# Tracing substitutions in a minibinder against ribosomal protein uL22

The target is large ribosomal subunit protein uL22 from Katanobacteria: MNEATVLGKYIRISPTKLGRSADLIRGIKVTEAKRRLEFAGNKSAEILLKRVNDGVSNAKNKGLKEENLLVKEVLIGPGPSAKRIRAGAQGRAKRILKKTSQLFIRLEELT

The starting binder is a helical miniprotein of 71 residues: GEKVRYVRRLYRRLRERHPEFKVNEKSLERFLEEIDEGEGEMVVLEKFVEFLWENGGKKYSKSRIFYLLLQ

The predicted pose of the binder on its target:
């Protein structure tokens, strides 16, 4: 099995934003995917780039070469949302909803 | 096992909200029997996304199915 996977649970960014960055990299070579994420420069792209690099490290540990890897699958779903209650002005409680994402990436060797 | 119960729960919730994902019961049971309880939860989930996509979910992307399962 010539693949590496990366899992992300509780990523502090909305699935919509993460999905836009994922669209840049789905189905292309890992080396090009990294370039696109680097030049995009937003928080979502930075998060994906870190996870892609984790996947490359996993693949190298299995003896695969980065130049031979394809970003085969990128799946994004909602993660648990945290409701935060903060003291507002004059003691009034303030509710904040923080969206998170779950991420699955599969890198696959080209043959 | 735990992964089988997880998948059954996800399928039940998905079917209630999105009846179009109803699959043949024998096919579902075959999938459930093949679950490796030693695999990580997210890996099993991705395999279930693939199963749903193959069994009538092709009008959606796999990423969309993954989203709907976790909603």
């Amino acid at each position: 099995m010539n693949e590496a996977t990366v899992l992300g649970k509780y990523i502090r960014i909305s699935p919509t934003k993460l999905g836009r960055s994922a669209d840049l990299i789905r189905g292309i070579k890992v080396t090009e995917a990294k370039r696109r994420l680097e030049f995009a420069g937003n928080k979502s792209a930075e998060i994906l780039l870190k996870r892609v690099n984790d996947g490359v490290s996993n693949a190298k540990n299995k003896g695969l070469k980065e130049e031979n890897l394809l970003v085969k699958e990128v799946l994004i779903g909602p993660g648990p949302s945290a409701k935060r209650i903060r003291a507002g002005a004059q003691g009034r409680a303030k509710r904040i909803l923080k969206k998170t994402s779950q991420l699955f990436i599969r890198l696959e060797e080209l043959t | 096992g735990e992964k089988v119960r997880y998948v059954r729960r996800l399928y039940r919730r998905l079917r209630e909200r999105h009846p179009e994902f109803k699959v043949n019961e024998k096919s579902l049971e075959r999938f459930l029997e093949e679950i490796d309880e030693g695999e990580g939860e997210m890996v099993v989930l991705e395999k279930f996304v693939e199963f749903l996509w193959e069994n009538g979910g092709k009008k959606y992307s796999k990423s969309r199915i993954f989203y709907l399962l976790l909603q």

The site lies mainly on the target's strands, which present Leu7, Gly8, the stretch from Glu73 to Pro78, and Gln102 to Phe104. Target residues Lys9 and Arg26 sit in loops, and Pro15 in a helix. The binder meets this surface with helices 3 and 4.

All structures and binding effects described here are predicted, not measured. Each design is compared with the parent sequence, the best one so far, and every substitution is in the binder.

## Design 1: S63Y

Ser63, in helix 4, only grazes target Arg26, Val74, Leu75 and Ile76. In the presence of S63Y, predicted binding is diminished. The variant has no reliable pose, and the aromatic ring may be too large for this spot.

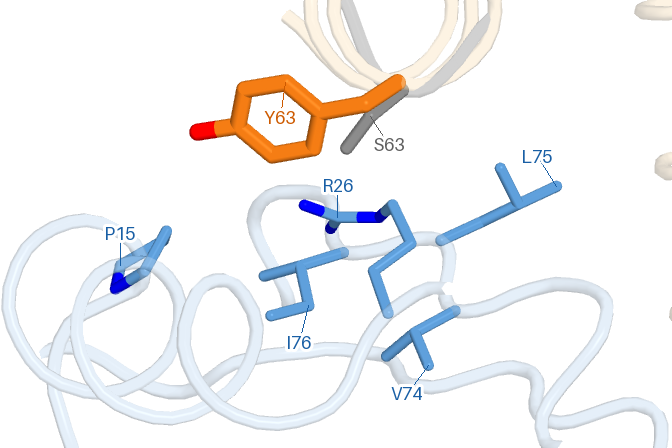
S63Y overlaid on the parent's pose near target Arg26, Leu75 and Ile76, with the old side chain gray, the new one orange and target residues blue. Only one of the repeated predictions is pictured each time, with dashes for its possible hydrogen bonds; the text follows the consensus of the predictions, so the two can differ.

## Design 2: Y67F

Tyr67, in helix 4, rests against target Pro15, Gly77 and Pro78. Mutant Y67F shows weaker computed binding, and its placement is uncertain. Only the hydroxyl is removed, so that group seems to matter, although the contacts do not reveal why.

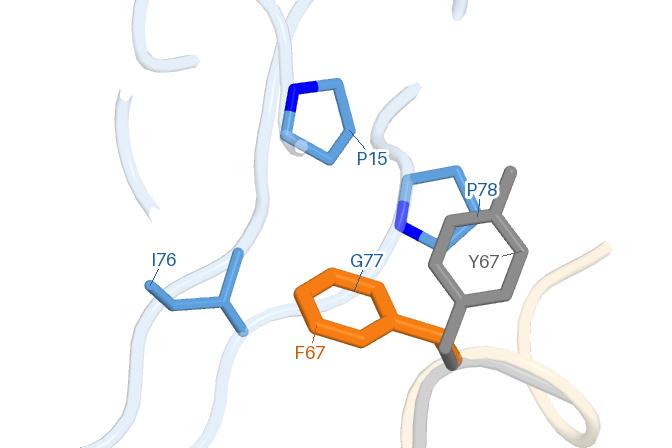
Y67F overlaid on the parent's pose beside target Pro15, Gly77 and Pro78.

## Design 3: S63I

S63I puts a branched hydrocarbon where Ser63 brushes target Arg26 and Val74 to Ile76. The binder bearing it is predicted to engage the target less tightly than the parent does, and no dependable pose emerges. Tyrosine and isoleucine both add bulk, which suggests limited room.

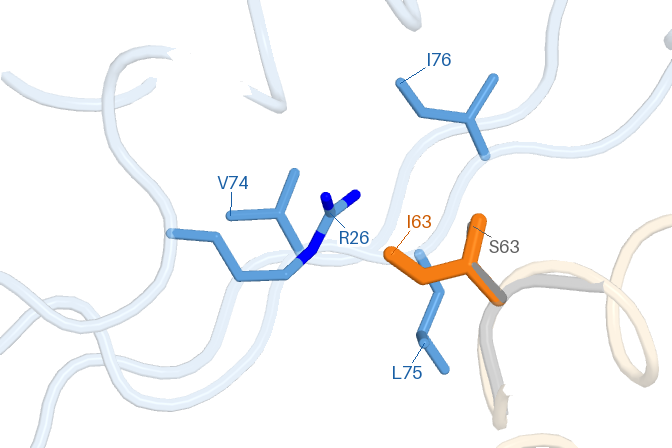
S63I overlaid on the parent's pose near target Arg26 and Val74 to Ile76.

## Design 4: M42L

Met42, in helix 3, lies against target Leu7. The M42L variant is expected to bind about equally well. Leucine touches target Leu7 and Lys9, and binder Leu70 gains target Gly77. Binder Glu46 loses its salt bridge to target Arg106, while binder Glu50 no longer sits near the like charge of target Glu73. These shifts may cancel, and the parent is kept.

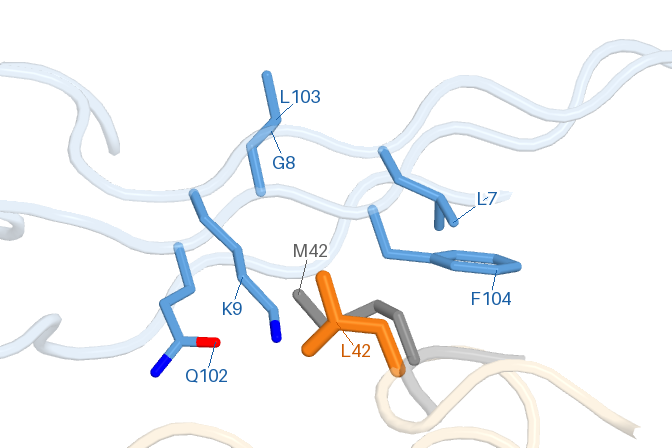
M42L beside target Leu7, Lys9 and Phe104.

## Design 5: K62V and L70H

In helix 4, Lys62 skims target Glu73 and Leu75, while Leu70 packs against target Pro78 and Gln102. With K62V and L70H present, modelled binding is diminished and the pose is unresolved. Losing a positive charge near Glu73 or putting a polar ring against Pro78 could each be responsible.

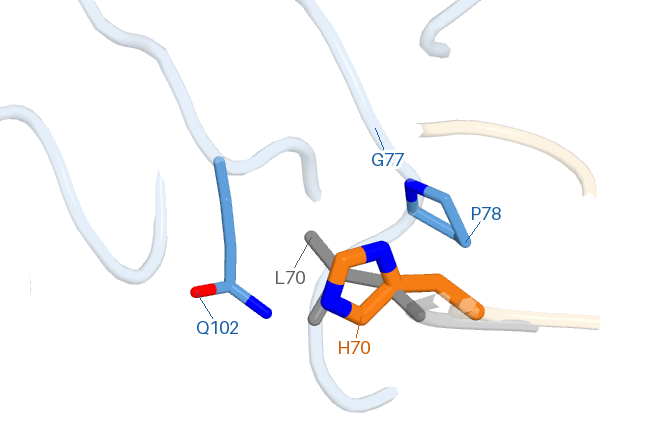
L70H overlaid on the parent's pose near target Pro78 and Gln102.

## Design 6: F66S

Phe66, in helix 4, covers target Leu75, Ile76 and Gly77. Mutant F66S has reduced predicted binding and no trustworthy pose. Glycine leaves the backbone exposed for a flat ring to lie on, and serine is probably too small and polar to replace that packing.

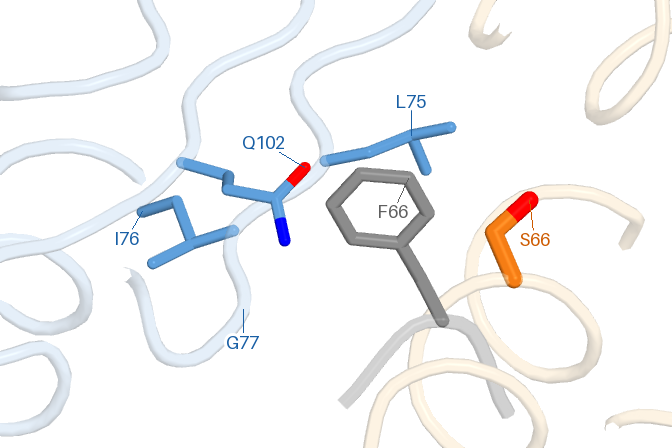
F66S near target Leu75, Ile76 and Gly77.

## Design 7: E41Y and M42Q

In helix 3, Glu41 forms a salt bridge with target Lys9, and Met42 contacts target Leu7. The binder bearing E41Y and M42Q is computed to engage less tightly than the parent, with no convincing placement. The pair removes a charge partner and makes a nonpolar contact polar, and either could hurt.

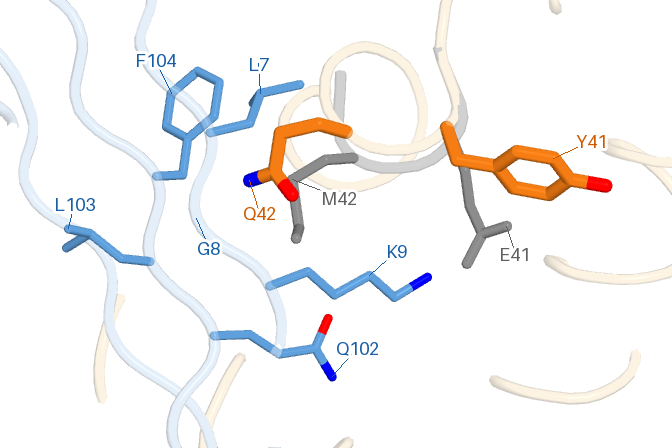
E41Y and M42Q overlaid on the parent's pose near target Leu7 and Lys9.

## Design 8: E34K and G40E

Neither Glu34, in helix 2, nor Gly40, in the loop before helix 3, makes steady contact with the target. The E34K/G40E variant is predicted to bind far better and becomes the parent sequence.

Lys34 also has no steady contact, but Glu40 packs against target Leu7, presumably through the carbon stem of its side chain. Binder Val43 now reaches Leu7 too, and binder Met42 adds target Lys9. Replacing a flexible glycine may steady the loop, while the charge reversal at 34 could act indirectly. Their contributions cannot be separated.

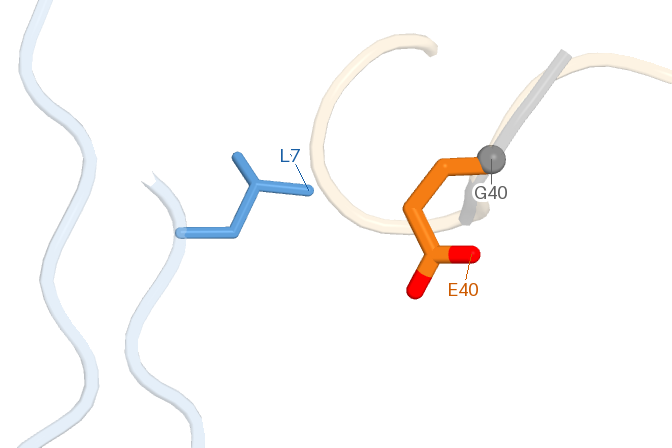
G40E beside target Leu7.

## Design 9: E46M and Y67F

Glu46, in helix 3, packs against target Leu75 and Phe104 and pairs with target Arg106. Tyr67 meets target Pro15, Gly77 and Pro78. With E46M and Y67F, predicted binding is greatly diminished.

Met46 keeps the packing without the salt bridge, and Phe67 loses Pro15. Binder Met42, Val43 and Ser63 lose target Phe104, Leu7 and Leu75, respectively, and binder Lys62 nears the like charge of Arg106. Y67F is unfavorable alone, so methionine's share is unclear.

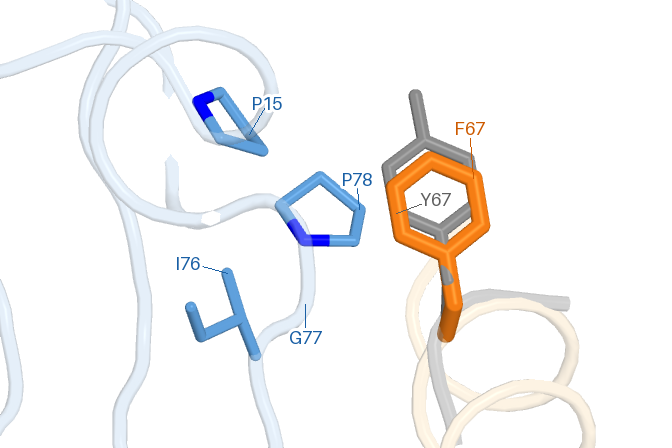
Y67F beside target Pro15, Gly77 and Pro78.

## Design 10: M42L

In the current parent, Met42 spans target Leu7, Lys9, Gln102 and Phe104. Mutant M42L has essentially preserved binding in the model. Leucine misses Phe104, and binder Tyr67 loses target Gly77. Binder Ser63 loses its packing on target Leu75 and its hydrogen bond to the target's Ile76 backbone. The contacts do not explain why this costs so little. Methionine stays.

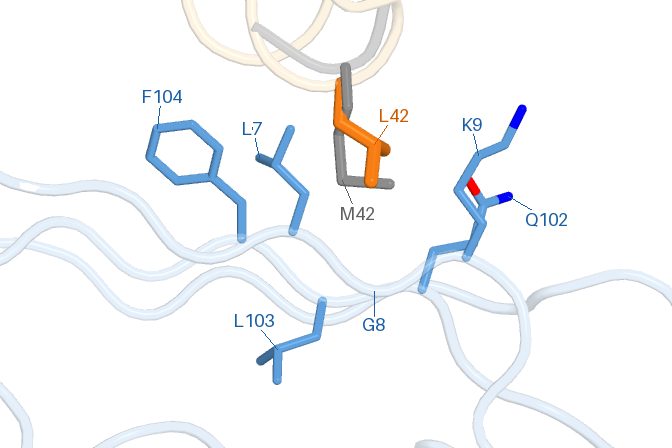
M42L among target Leu7, Lys9, Gln102 and Phe104.

## Design 11: E46D and L70F

Glu46 touches target Leu75, Phe104 and Arg106, and Leu70 meets target Pro78 and Gln102. The binder bearing E46D and L70F is expected to engage much less tightly than the parent, and its pose is undetermined. Aspartate holds its charge closer to the backbone and phenylalanine needs more space, so either might disturb the fit.

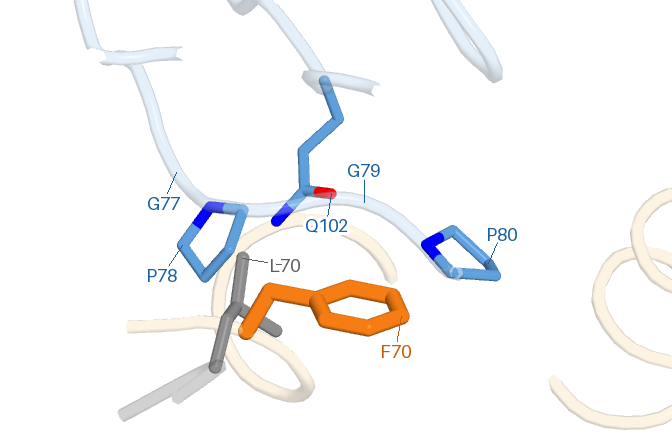
L70F near target Pro78, Pro80 and Gln102.

## Design 12: E40R and E41M

Glu40 lies against target Leu7, while Glu41 now only brushes target Lys9. The E40R/E41M variant is predicted to bind far worse, with no reliable pose. Removing both acids and adding a positive charge plausibly makes this region a poor neighbor for Lys9.

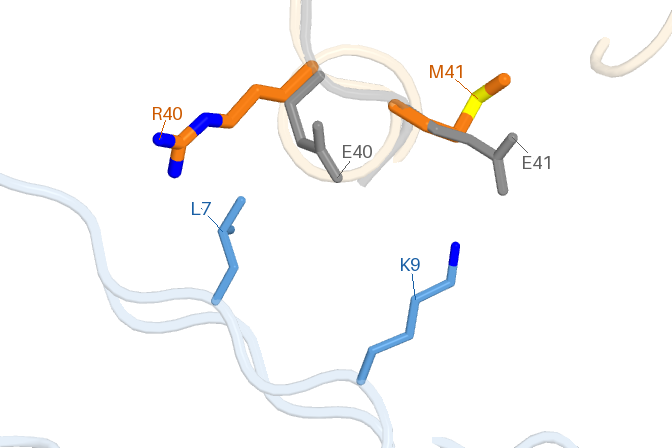
E40R and E41M overlaid on the parent's pose near target Leu7 and Lys9.

## Design 13: E41Q and K62R

Glu41 grazes target Lys9, and Lys62 now packs against target Glu73 and forms a salt bridge with it. In the presence of E41Q and K62R, computed binding falls sharply. Gln41 has no steady contact, and Arg62 only skims target Glu73 and Leu75. Keeping the charge does not keep the bridge, perhaps because arginine's broad tip fits differently. Neutralizing position 41 may also contribute.

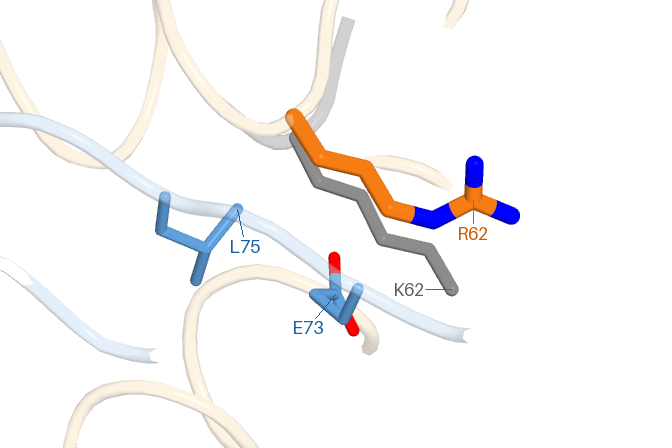
K62R beside target Glu73 and Leu75.

## Design 14: E46A

E46A trims the glutamate that packs against target Leu75 and Phe104 and pairs with target Arg106. This mutant shows greatly enhanced predicted binding and becomes the parent sequence.

Ala46 touches only Phe104, so the contacts alone do not explain the gain. Holding a carboxylate against nonpolar residues may cost more in lost hydration than the salt bridge repays. Alanine also favors helices and may let the surfaces sit closer.

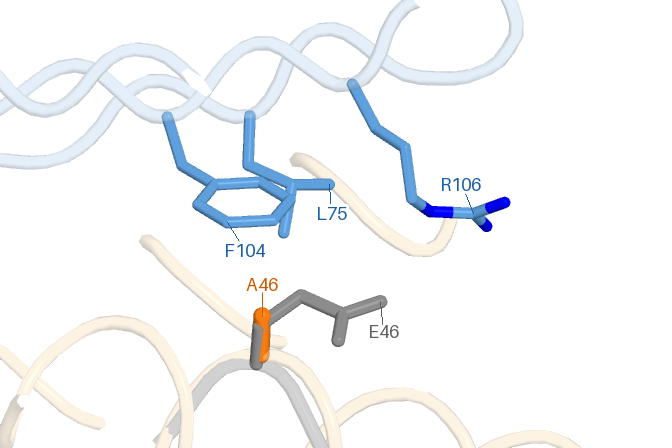
E46A near target Leu75, Phe104 and Arg106.

## Design 15: S63G and Y67F

Ser63 packs against target Leu75 and hydrogen-bonds to the target's Ile76 backbone, while Tyr67 rests on target Pro15, Gly77 and Pro78. The binder bearing S63G and Y67F is modelled as engaging far less tightly than the parent.

Phe67 keeps its contacts, but Gly63 makes only glancing ones, and binder Lys62 loses its bridge to target Glu73. Glycine has no hydroxyl and may loosen the helix, though Y67F could account for some of the loss.

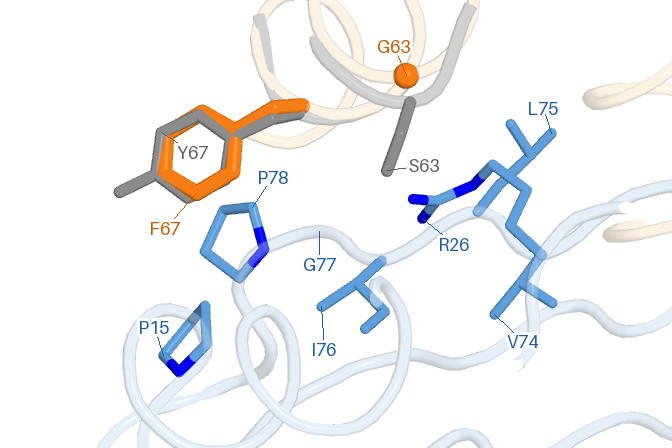
S63G and Y67F near target Pro15 and Leu75 to Pro78.

## Design 16: A46Q and F66Y

Ala46 touches target Phe104, and Phe66 covers target Leu75 to Gly77. The A46Q/F66Y variant is expected to bind far worse and has no well-defined pose. Both substitutions add polar bulk at packing positions, so either could be the cause.

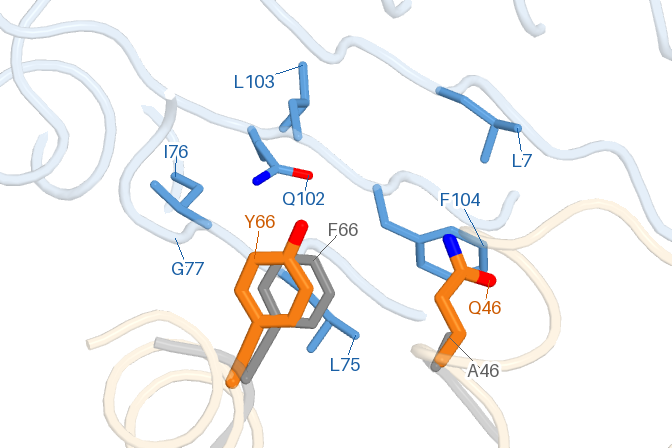
A46Q and F66Y overlaid on the parent's pose near target Leu75, Gly77 and Phe104.

## Design 17: L70H

Leu70 sits against target Pro78 and Gln102. With L70H alone, predicted binding is strongly diminished. Histidine retains Pro78 but loses Gln102, suggesting that its flat, polar ring fits less well than leucine's branched tip.

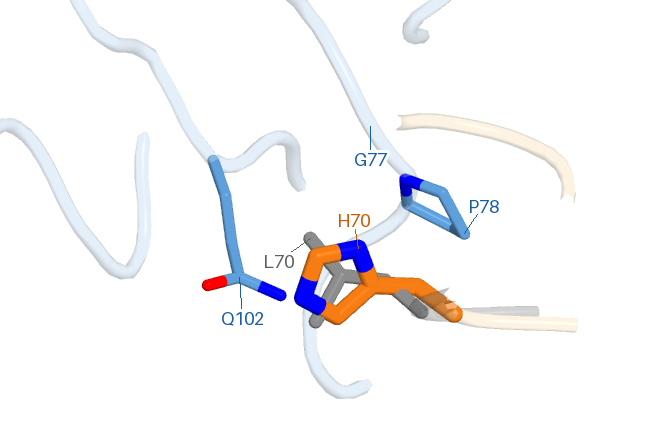
L70H beside target Pro78 and Gln102.

## Design 18: K62P and F66L

Lys62 pairs with target Glu73, and Phe66 lies over target Leu75 to Gly77. Mutant K62P/F66L shows much weaker computed binding, without a credible pose. Proline removes the charge and may distort helix 4, while leucine offers less flat surface. Neither effect is isolated.

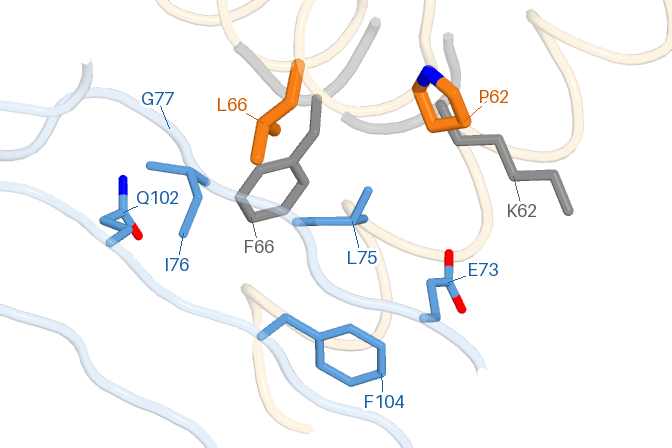
K62P and F66L near target Glu73 and Leu75 to Gly77.

## Design 19: L70K

L70K places a long, charged side chain where Leu70 meets target Pro78 and Gln102. The binder bearing it is predicted to engage less tightly than the parent. Like histidine, lysine keeps Pro78 and loses Gln102, which points to a preference for a compact, nonpolar residue.

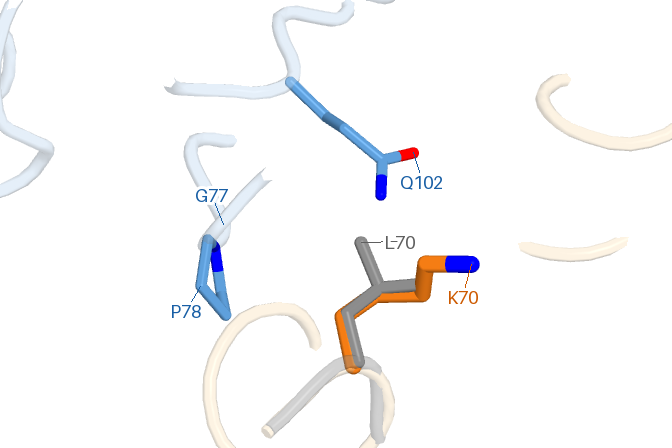
L70K beside target Pro78 and Gln102.

## What this target wants from a binder

The best design overall is design 14, which carries E34K, G40E and E46A. It has a confidently modelled interface and is predicted to bind far better than the starting binder.

Its sequence is: GEKVRYVRRLYRRLRERHPEFKVNEKSLERFLEKIDEGEEEMVVLAKFVEFLWENGGKKYSKSRIFYLLLQ

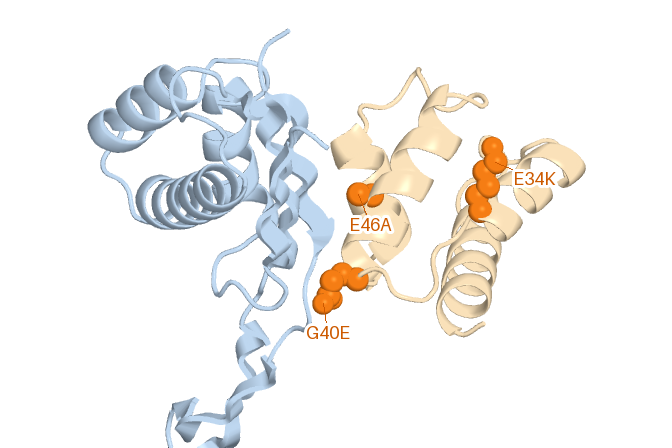
The final complex, with the target pale blue, the binder pale orange and the side chains that differ from the start as orange spheres.

On helix 4, the predictions favor Phe66 over target Leu75 to Gly77, Tyr67 with its hydroxyl beside target Pro15 and Pro78, and Leu70 against target Pro78 and Gln102. They favor a small serine at 63, able to hydrogen-bond to the target's Ile76 backbone. Lys62 supplies a salt bridge to target Glu73, though it is only varied alongside other positions.

Around helix 3, they favor Glu40, introduced together with Lys34, and a nonpolar methionine or leucine at 42. These positions, 40 and 42, join Val43 in covering target Leu7. Position 46 does best with a small alanine against target Phe104, even at the cost of a salt bridge.

The predictions argue against bulk at 63, serine at 66, phenylalanine at 67, and histidine or lysine at 70. Paired substitutions suggest, less firmly, avoiding proline in helix 4, larger side chains at 46, and loss of the acids near target Lys9.